# Fitting a nanobody to a patch of nonpolar and charged residues

A surface that mixes nonpolar side chains with exposed charges poses a chemical problem: covering the former is favorable, but stripping water from the latter is costly unless they find new partners. The target here, UDP-glycosyltransferase 83A1-like from Poales, presented such a surface.

Target sequence, possibly a single domain: MAAPHVLALPFPAQGHVIPLMQLSHRLVEHGVEVTFVNTEANHALELDAMPADGAGRPPLDGIHLVGVPDGLADGDDRKDIGKLVDALPRHMPGCLEELVRRVEASGGTKISWLIADQGMGWAFEVANKLGIRAACF

Starting nanobody (VHH): EVQLVESGGGLVQAGGSLGLSCSASGLLFDFVLLGWYRQAPGKQREFVARITSSGRTKYADTVKGRFTISRDNAKNTVYLQMNSLKPEDTAVYYCSSLTFRGRAYWGQGTLVTVSS

Structure prediction before any mutation:
Amino acid sequence: MAAPHVLALPFPAQGHVIPLMQLSHRLVEHGVEVTFVNTEANHALELDAMPADGAGRPPLDGIHLVGVPDGLADGDDRKDIGKLVDALPRHMPGCLEELVRRVEASGGTKISWLIADQGMGWAFEVANKLGIRAACF
Amino acid sequence: EVQLVESGGGLVQAGGSLGLSCSASGLLFDFVLLGWYRQAPGKQREFVARITSSGRTKYADTVKGRFTISRDNAKNTVYLQMNSLKPEDTAVYYCSSLTFRGRAYWGQGTLVTVSS
């Protein structure tokens, strides 16, 4: 029986991303494939902070990190939770649908589960539309 | 498996131009952030440029106005166009894709030598 492929969707604010990433790491340790959704803004911050001497580092932990837009402009304050909450459900659903389609089209294990942060409640409607099982984190 | 393969390196005269490319496989290319780094002999690897999945770019101050990063998602390829090259640009250039907590996939590098 093949292990599932999980889409992990944190609320993209401090204090929410790391705990779901820690769960994702444990899932990979148990053979679960994980695609972890970050916002482009957060993803760029991680790359900008990456140490330059990372050449030849060991293979990935088995988590596929992807970046999608949060729907905010470059000048918008990402600490403004109200703006973030308003933008995510307008812009991110379409990106998630495309991501799921691309994973399935790639010939790999299709995404069959969504694990979404409590603050990403709109994502359960996306999971229902796509026929994907969902769990709250 | 993830593979990043750089190409396009070579010898070029100061003031000249050179285009690098990096072919990626094993990634959901449309959804990943990509970057270029370089390492001169005896020096630490340094940031050159990066591009988000939506096409937003950032450059090191030392290359702004001279280098352009771009991506072609249909070809799973990221490019670095280098113009107005200086001997100080001599380095091995590495393509990278960030993963988690400062870990990244890296290519093996392509050597660029700029002669005076």
């Amino acid at each position: 029986m093949a292990a599932p492929h999980v889409l992990a969707l944190p609320f993209p604010a401090q204090g929410h991303v790391i705990p779901l990433m820690q769960l994702s790491h444990r899932l990979v340790e148990h053979g679960v494939e994980v695609t972890f959704v970050n916002t482009e803004a957060n993803h760029a911050l991680e790359l900008d902070a990456m140490p330059a001497d990372g050449a030849g580092r060991p293979p990935l932990d088995g988590i596929h990190l992807v970046g999608v837009p949060d729907g905010l402009a470059d000048g918008d304050d990402r600490k403004d939770i109200g703006k973030l909450v308003d933008a995510l459900p307008r812009h991110m659903p379409g990106c998630l649908e495309e991501l799921v389609r691309r994973v399935e089209a790639s010939g790999g294990t299709k995404i069959s589960w969504l694990i979404a942060d409590q603050g990403m409640g709109w994502a359960f409607e996306v999971a229902n539309k796509l026929g994907i099982r969902a769990a709250c984190f | 498996e993830v593979q990043l393969v750089e190409s396009g390196g070579g010898l070029v005269q100061a003031g000249g131009s050179l285009g690098l490319s990096c072919s990626a496989s094993g990634l959901l290319f449309d959804f990943v952030l990509l970057g270029w780094y370089r390492q001169a002999p005896g020096k630490q690897r340094e940031f050159v440029a990066r591009i988000t999945s939506s096409g937003r770019t950032k450059y090191a101050d030392t290359v702004k106005g001279r280098f352009t990063i771009s991506r072609d998602n249909a070809k799973n390829t990221v490019y670095l166009q280098m113009n107005s090259l200086k001997p100080e640009d001599t380095a091995v250039y590495y393509c990278s894709s960030l993963t988690f907590r400062g870990r990244a996939y890296w290519g093996q590098g392509t050597l660029v030598t700029v002669s005076s």

All structures, and all gains, losses and neutral effects, were computational estimates rather than measurements. Numbering runs sequentially along each chain, not by an antibody scheme. Substitutions always refer to the binder, and each variant was built on the parent sequence, the best design at that point.

## Y105V

Scoring Y105V suggested poorer binding, so the parent sequence stayed. Binder Tyr105, in CDR3, had no stable target contact, and the variant could not be placed reliably. The contacts left this loss unexplained.

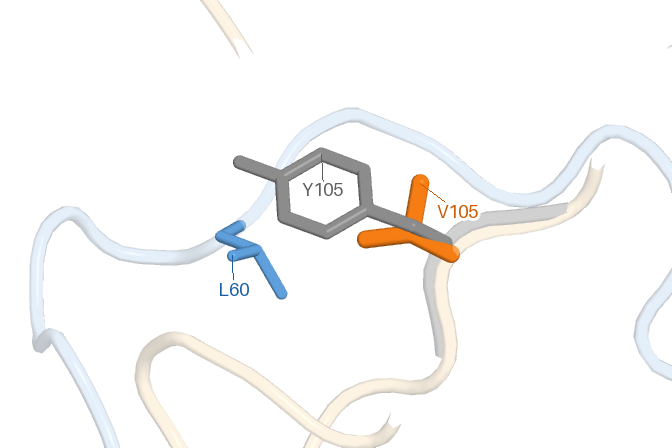
Y105V is overlaid on the parent's pose near target Leu60, with the old side chain gray, the new one orange and target residues blue. Here and below, any dashes link polar atoms that lie close in one sampled model; a bond that most other predictions lack is treated as absent in the text.

## L34R/R50E/F100V

Introduced together, L34R/R50E/F100V severely compromised predicted affinity and were dropped. In the parent, binder Leu34 had no steady contact, Arg50 lay against target Leu47 and formed a salt bridge with Asp48, and binder Phe100 touched target Met21. No dependable pose emerged for the variant. Glutamate facing an aspartate was plausibly repulsive, but its effect was not isolated.

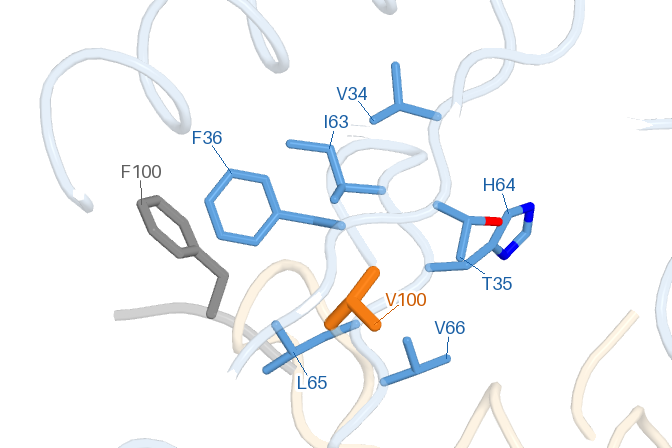
F100V is overlaid on the parent's pose near target Phe36, Leu65 and Val66.

## F31L/F100S

Consider F31L/F100S: it was predicted to hurt binding greatly and was discarded. Binder Phe31, in CDR1, had nestled among target Val66, Val68, Glu98, Leu99 and Arg102, with a backbone hydrogen bond to Gly67. The variant had no convincing placement. Removing two aromatic rings probably sacrificed too much packing.

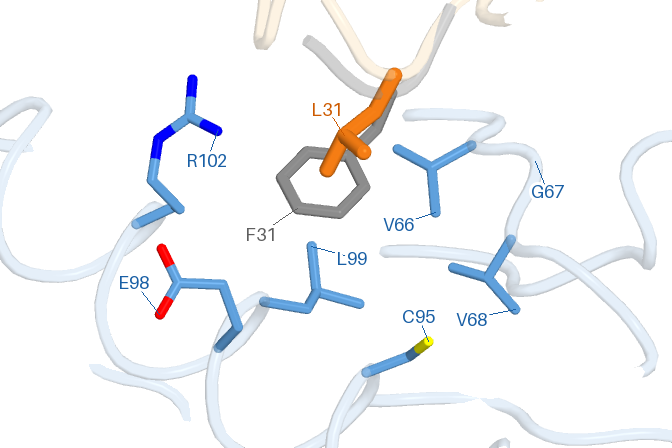
F31L is shown among target Val66, Val68, Leu99 and Arg102.

## L33R/T52S

Given L33R/T52S, the model expected sharply diminished binding, and the parent sequence stood. Binder Leu33, in CDR1, had rested on the target helix bearing His43, Ala44 and Leu47, while binder Thr52, in CDR2, only grazed target Glu40. Burying arginine's charge against that helix may have been costly, though no reliable pose supported this.

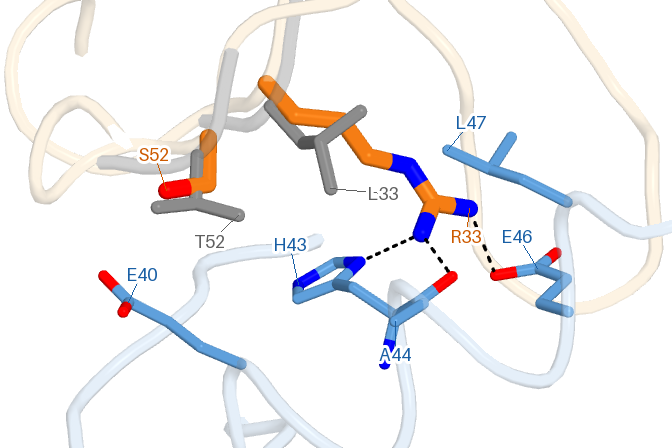
L33R/T52S is shown beside target Glu40, His43, Ala44 and Leu47.

## F31I

F31I was expected to weaken the complex greatly and was not kept. The variant's pose was uncertain, but this substitution isolated binder position 31. Isoleucine is also hydrophobic, so the target pocket around Val66 and Leu99 apparently needed the reach or flatness of a ring.

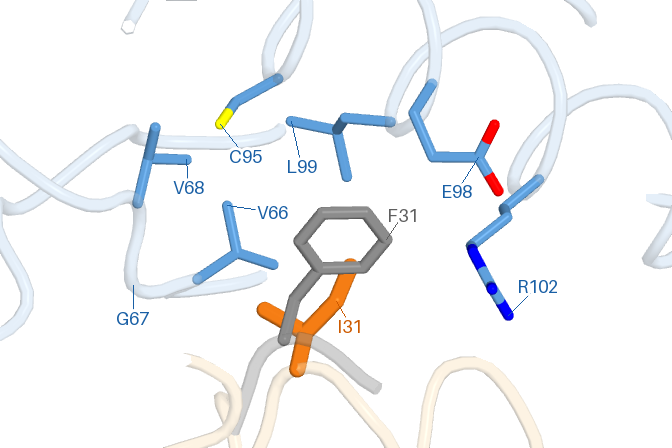
F31I is shown among target Val66, Val68, Leu99 and Arg102.

## L33F/S53L/R103Y

Between the parent and L33F/S53L/R103Y, the better predicted binder was the variant, by far. It became the parent sequence.

Binder Phe33 kept leucine's helix contacts and added target Glu40. In CDR2, Ser53 had hydrogen-bonded to target Glu40 and Gly67; leucine instead packed against both, plus Val68 and Pro69. In CDR3, Arg103 had sat near the like-charged target Arg57, whereas tyrosine hydrogen-bonded to target His25 and lay against Pro58, Pro59 and Leu65. Binder framework residues Tyr37 and Arg45 also gained contacts with target Asp53. Broader packing and relief of repulsion probably helped, but no single substitution could be credited.

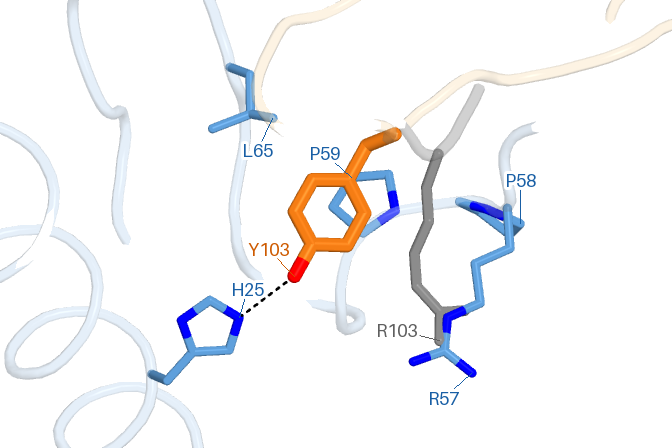
R103Y is shown with target His25, Arg57, Pro58, Pro59 and Leu65.

## F33L/R101N

Scoring F33L/R101N suggested much poorer binding, and it was set aside. Back at position 33, leucine retained only target His43. In CDR3, asparagine preserved Arg101's backbone hydrogen bond to target Glu46 but lost its packing against Ile18. Both side chains had shrunk, and either loss of coverage could have mattered.

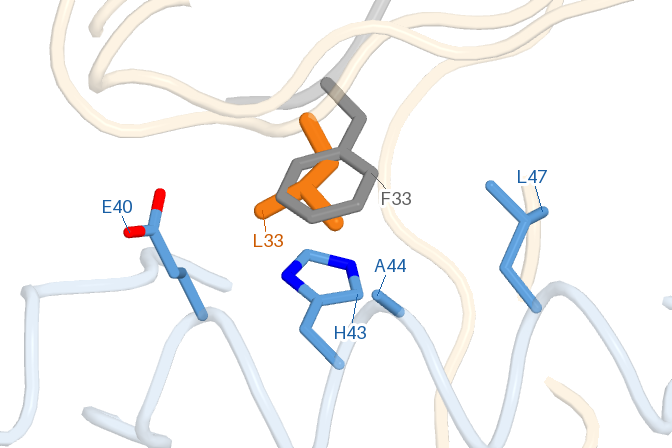
F33L is shown against target Glu40, His43, Ala44 and Leu47.

## Y105N

Introduced into the binder, Y105N gave a much lower computed affinity and was rejected. In this parent, binder Tyr105 lay against target Pro58 and Pro59. Aromatic rings stack well on prolines, which a small polar amide probably could not imitate, although the variant yielded no trustworthy pose.

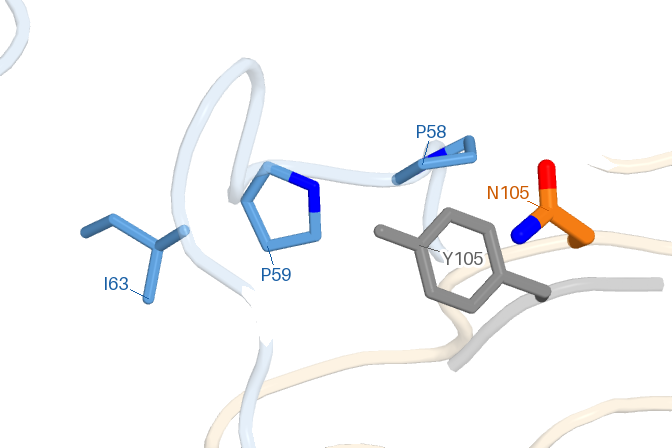
Y105N is shown near target Pro58, Pro59 and Ile63.

## T99L/R101Y

Take T99L/R101Y: it helped predicted binding and became the parent sequence. Binder Thr99 had touched target Leu65, and leucine reached Pro59 as well. Binder Tyr101 kept arginine's contacts, added packing against target Val17 and Met21, and hydrogen-bonded to the Ile18 backbone. Together, these CDR3 substitutions seemed to cover more nonpolar surface.

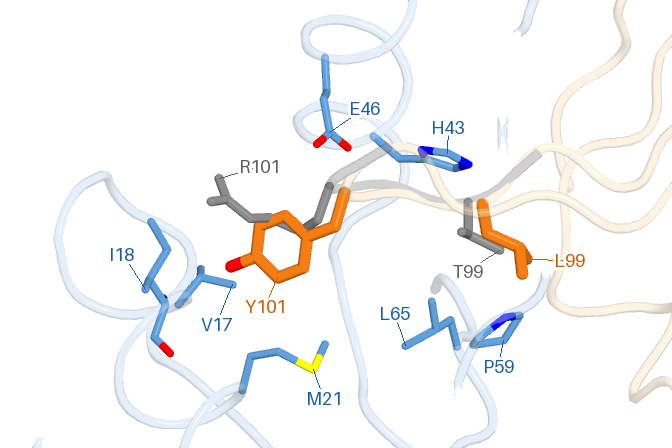
T99L/R101Y is shown with target Val17, Ile18, Met21, Pro59 and Leu65.

## L99G/A104L

Given L99G/A104L, the model expected essentially unaltered binding, so the parent sequence remained. Binder Gly99 gave up packing against target Pro59 and Leu65 but made a backbone hydrogen bond to His43. Binder position 104 exchanged target Gly56 for Met50 while keeping its backbone bond to Arg57. With neighboring contacts also rearranged, gains and losses may have cancelled.

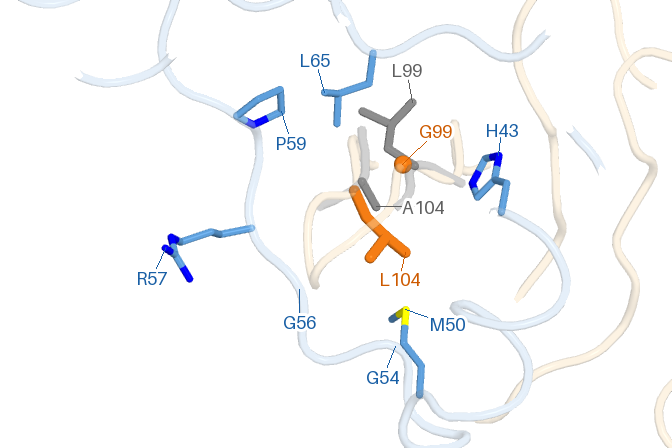
L99G/A104L is shown with target His43, Met50, Arg57, Pro59 and Leu65.

## T52S

T52S was expected to strengthen the complex and was carried forward. Threonine and serine both touched and hydrogen-bonded to target Glu40, so the contacts did not explain the gain. The result pointed to L33R as the likelier liability in L33R/T52S, although that variant had a different parent.

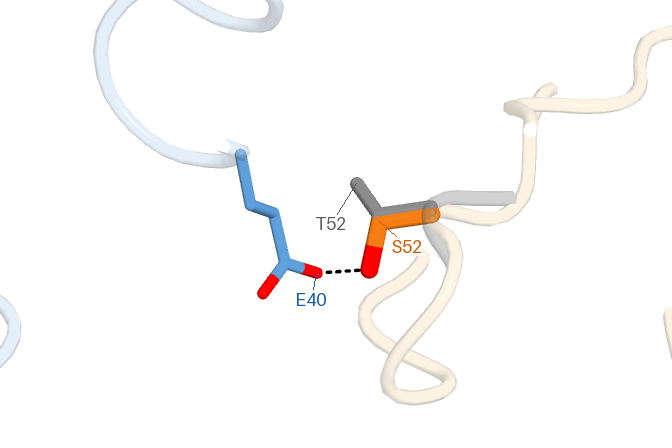
T52S is shown beside target Glu40.

## S52R

Of the parent and the S52R variant, the parent was the better predicted binder and was retained. Arginine still touched target Glu40 and gained a salt bridge to Asp74, but lost serine's hydrogen bond. Binder Leu28 and Leu53 also lost target Arg102 and Val68, respectively. The new ion pair apparently did not repay the disruption.

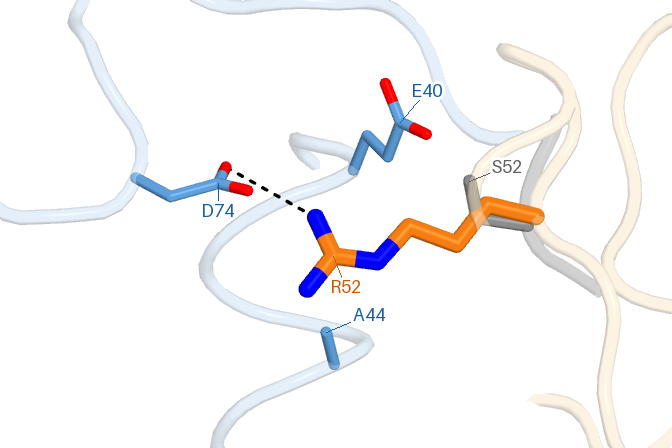
S52R is shown with target Glu40, Ala44 and Asp74.

## F31W/F33Y

Scoring F31W/F33Y suggested poorer binding, and the parent sequence stayed. Both larger rings kept their predecessors' contacts, and binder Tyr33 added a hydrogen bond to the target Glu40 backbone. Only the contact between binder Leu28 and target Arg102 disappeared. Crowding or the cost of burying polar groups was possible, but the contacts explained little.

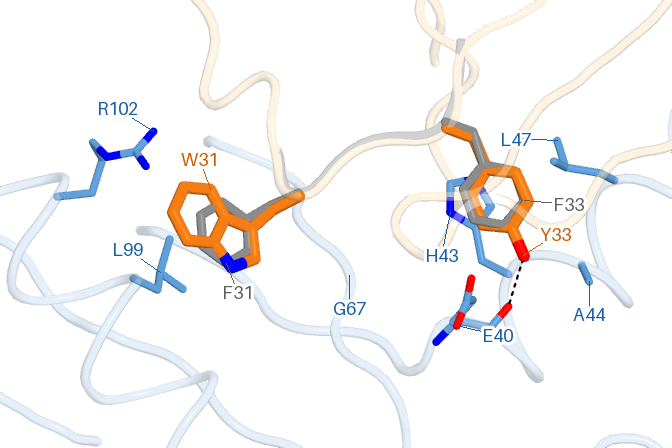
F31W/F33Y is shown with target Glu40, His43, Leu47, Leu99 and Arg102.

## F33H/L53K

Once introduced, F33H/L53K greatly compromised modelled affinity and was dropped. Binder His33 held target His43 and Leu47 but lost Glu40 and Ala44. Binder Lys53 lost target Gly67, Val68 and Pro69, and touched Glu40 without forming a salt bridge. Binder Ser52 also let go of that glutamate. Despite the nearby acid, this pair of positions seemed to prefer nonpolar side chains.

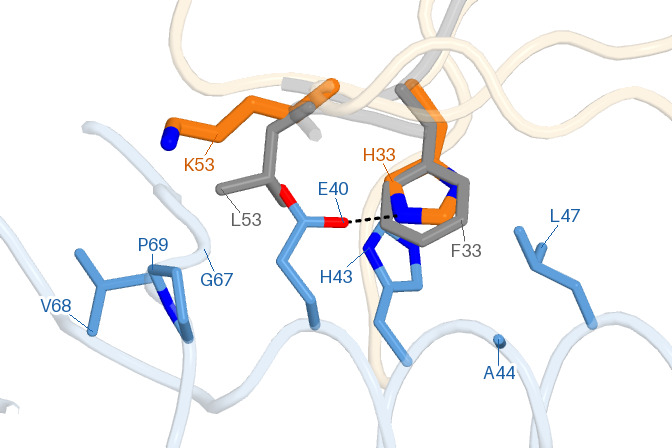
F33H/L53K is shown with target Glu40, His43, Ala44, Val68 and Pro69.

## R50L/R56L/A104G

Now consider R50L/R56L/A104G, which hurt predicted binding and was not kept. The two CDR2 arginines had formed salt bridges with target Asp48 and Asp74. Their replacements offered only packing, Leu50 against target His43 and Leu47, and Leu56 against target Asp74. Binder Gly104 lost the backbone bond to target Arg57 and merely brushed Leu60 and Leu65. Lost charge pairing was a plausible cause, but the whole pose also shifted.

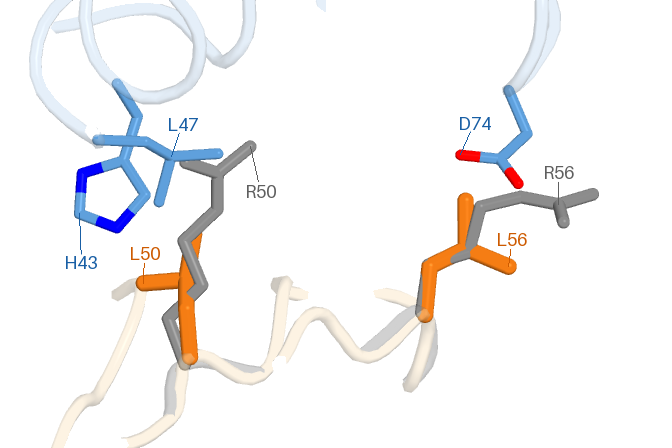
R50L and R56L are shown near target His43, Leu47 and Asp74, with the parent overlaid on the new pose.

## R50K

R50K was expected to weaken the complex, leaving the parent sequence in place. Lysine preserved the salt bridge to target Asp48 but lost the packing against Leu47, and binder Leu28 again lost target Arg102. Charge alone therefore seemed insufficient, with arginine probably supplying useful surface too.

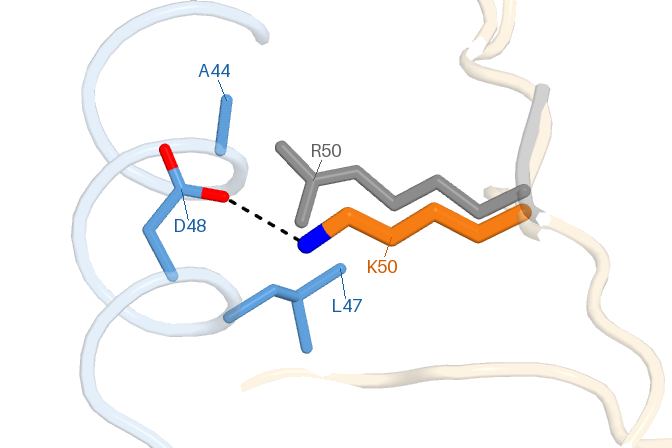
R50K is shown with target Ala44, Leu47 and Asp48.

## The final design and what the target wants

The best design carried L33F/T52S/S53L/T99L/R101Y/R103Y. It was predicted to bind far better than the start, with a confidently modelled interface.

Final sequence: EVQLVESGGGLVQAGGSLGLSCSASGLLFDFVFLGWYRQAPGKQREFVARISLSGRTKYADTVKGRFTISRDNAKNTVYLQMNSLKPEDTAVYYCSSLLFYGYAYWGQGTLVTVSS

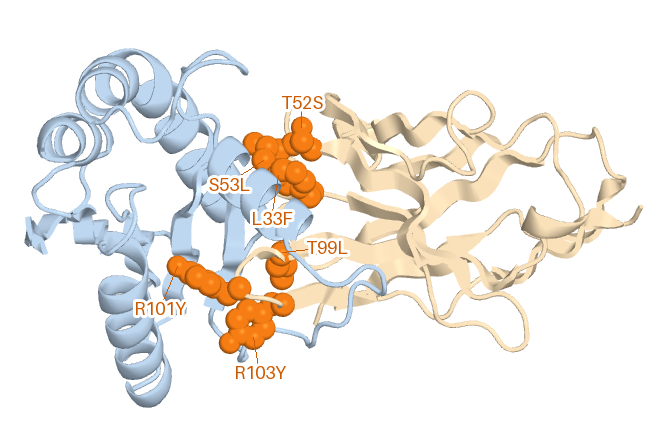
The final complex is shown with the target pale blue, the binder pale orange and side chains differing from the start as orange spheres.

In CDR1, the predictions favored phenylalanine at 31, for the target pocket around Val66 and Leu99, and at 33, for the helix bearing His43. In CDR2, they favored a small serine at 52 beside target Glu40, leucine at 53, and arginines at 50 and 56 facing target Asp48 and Asp74. In CDR3, they favored aromatic coverage: Phe100 near target Phe36, Tyr101 against target Val17 and Met21, and Tyr103 and Tyr105 over target Pro58 and Pro59. Binder positions 99 and 104 tolerated one joint change.

Single substitutions supported the preferences at 31, 50, 52 and 105, while the others rested on combined changes. The predictions argued against removing interface rings, enlarging both CDR1 rings together, putting charged or more polar residues at 33 and 53, and giving up packing or a hydrogen bond on the assumption that a salt bridge would suffice.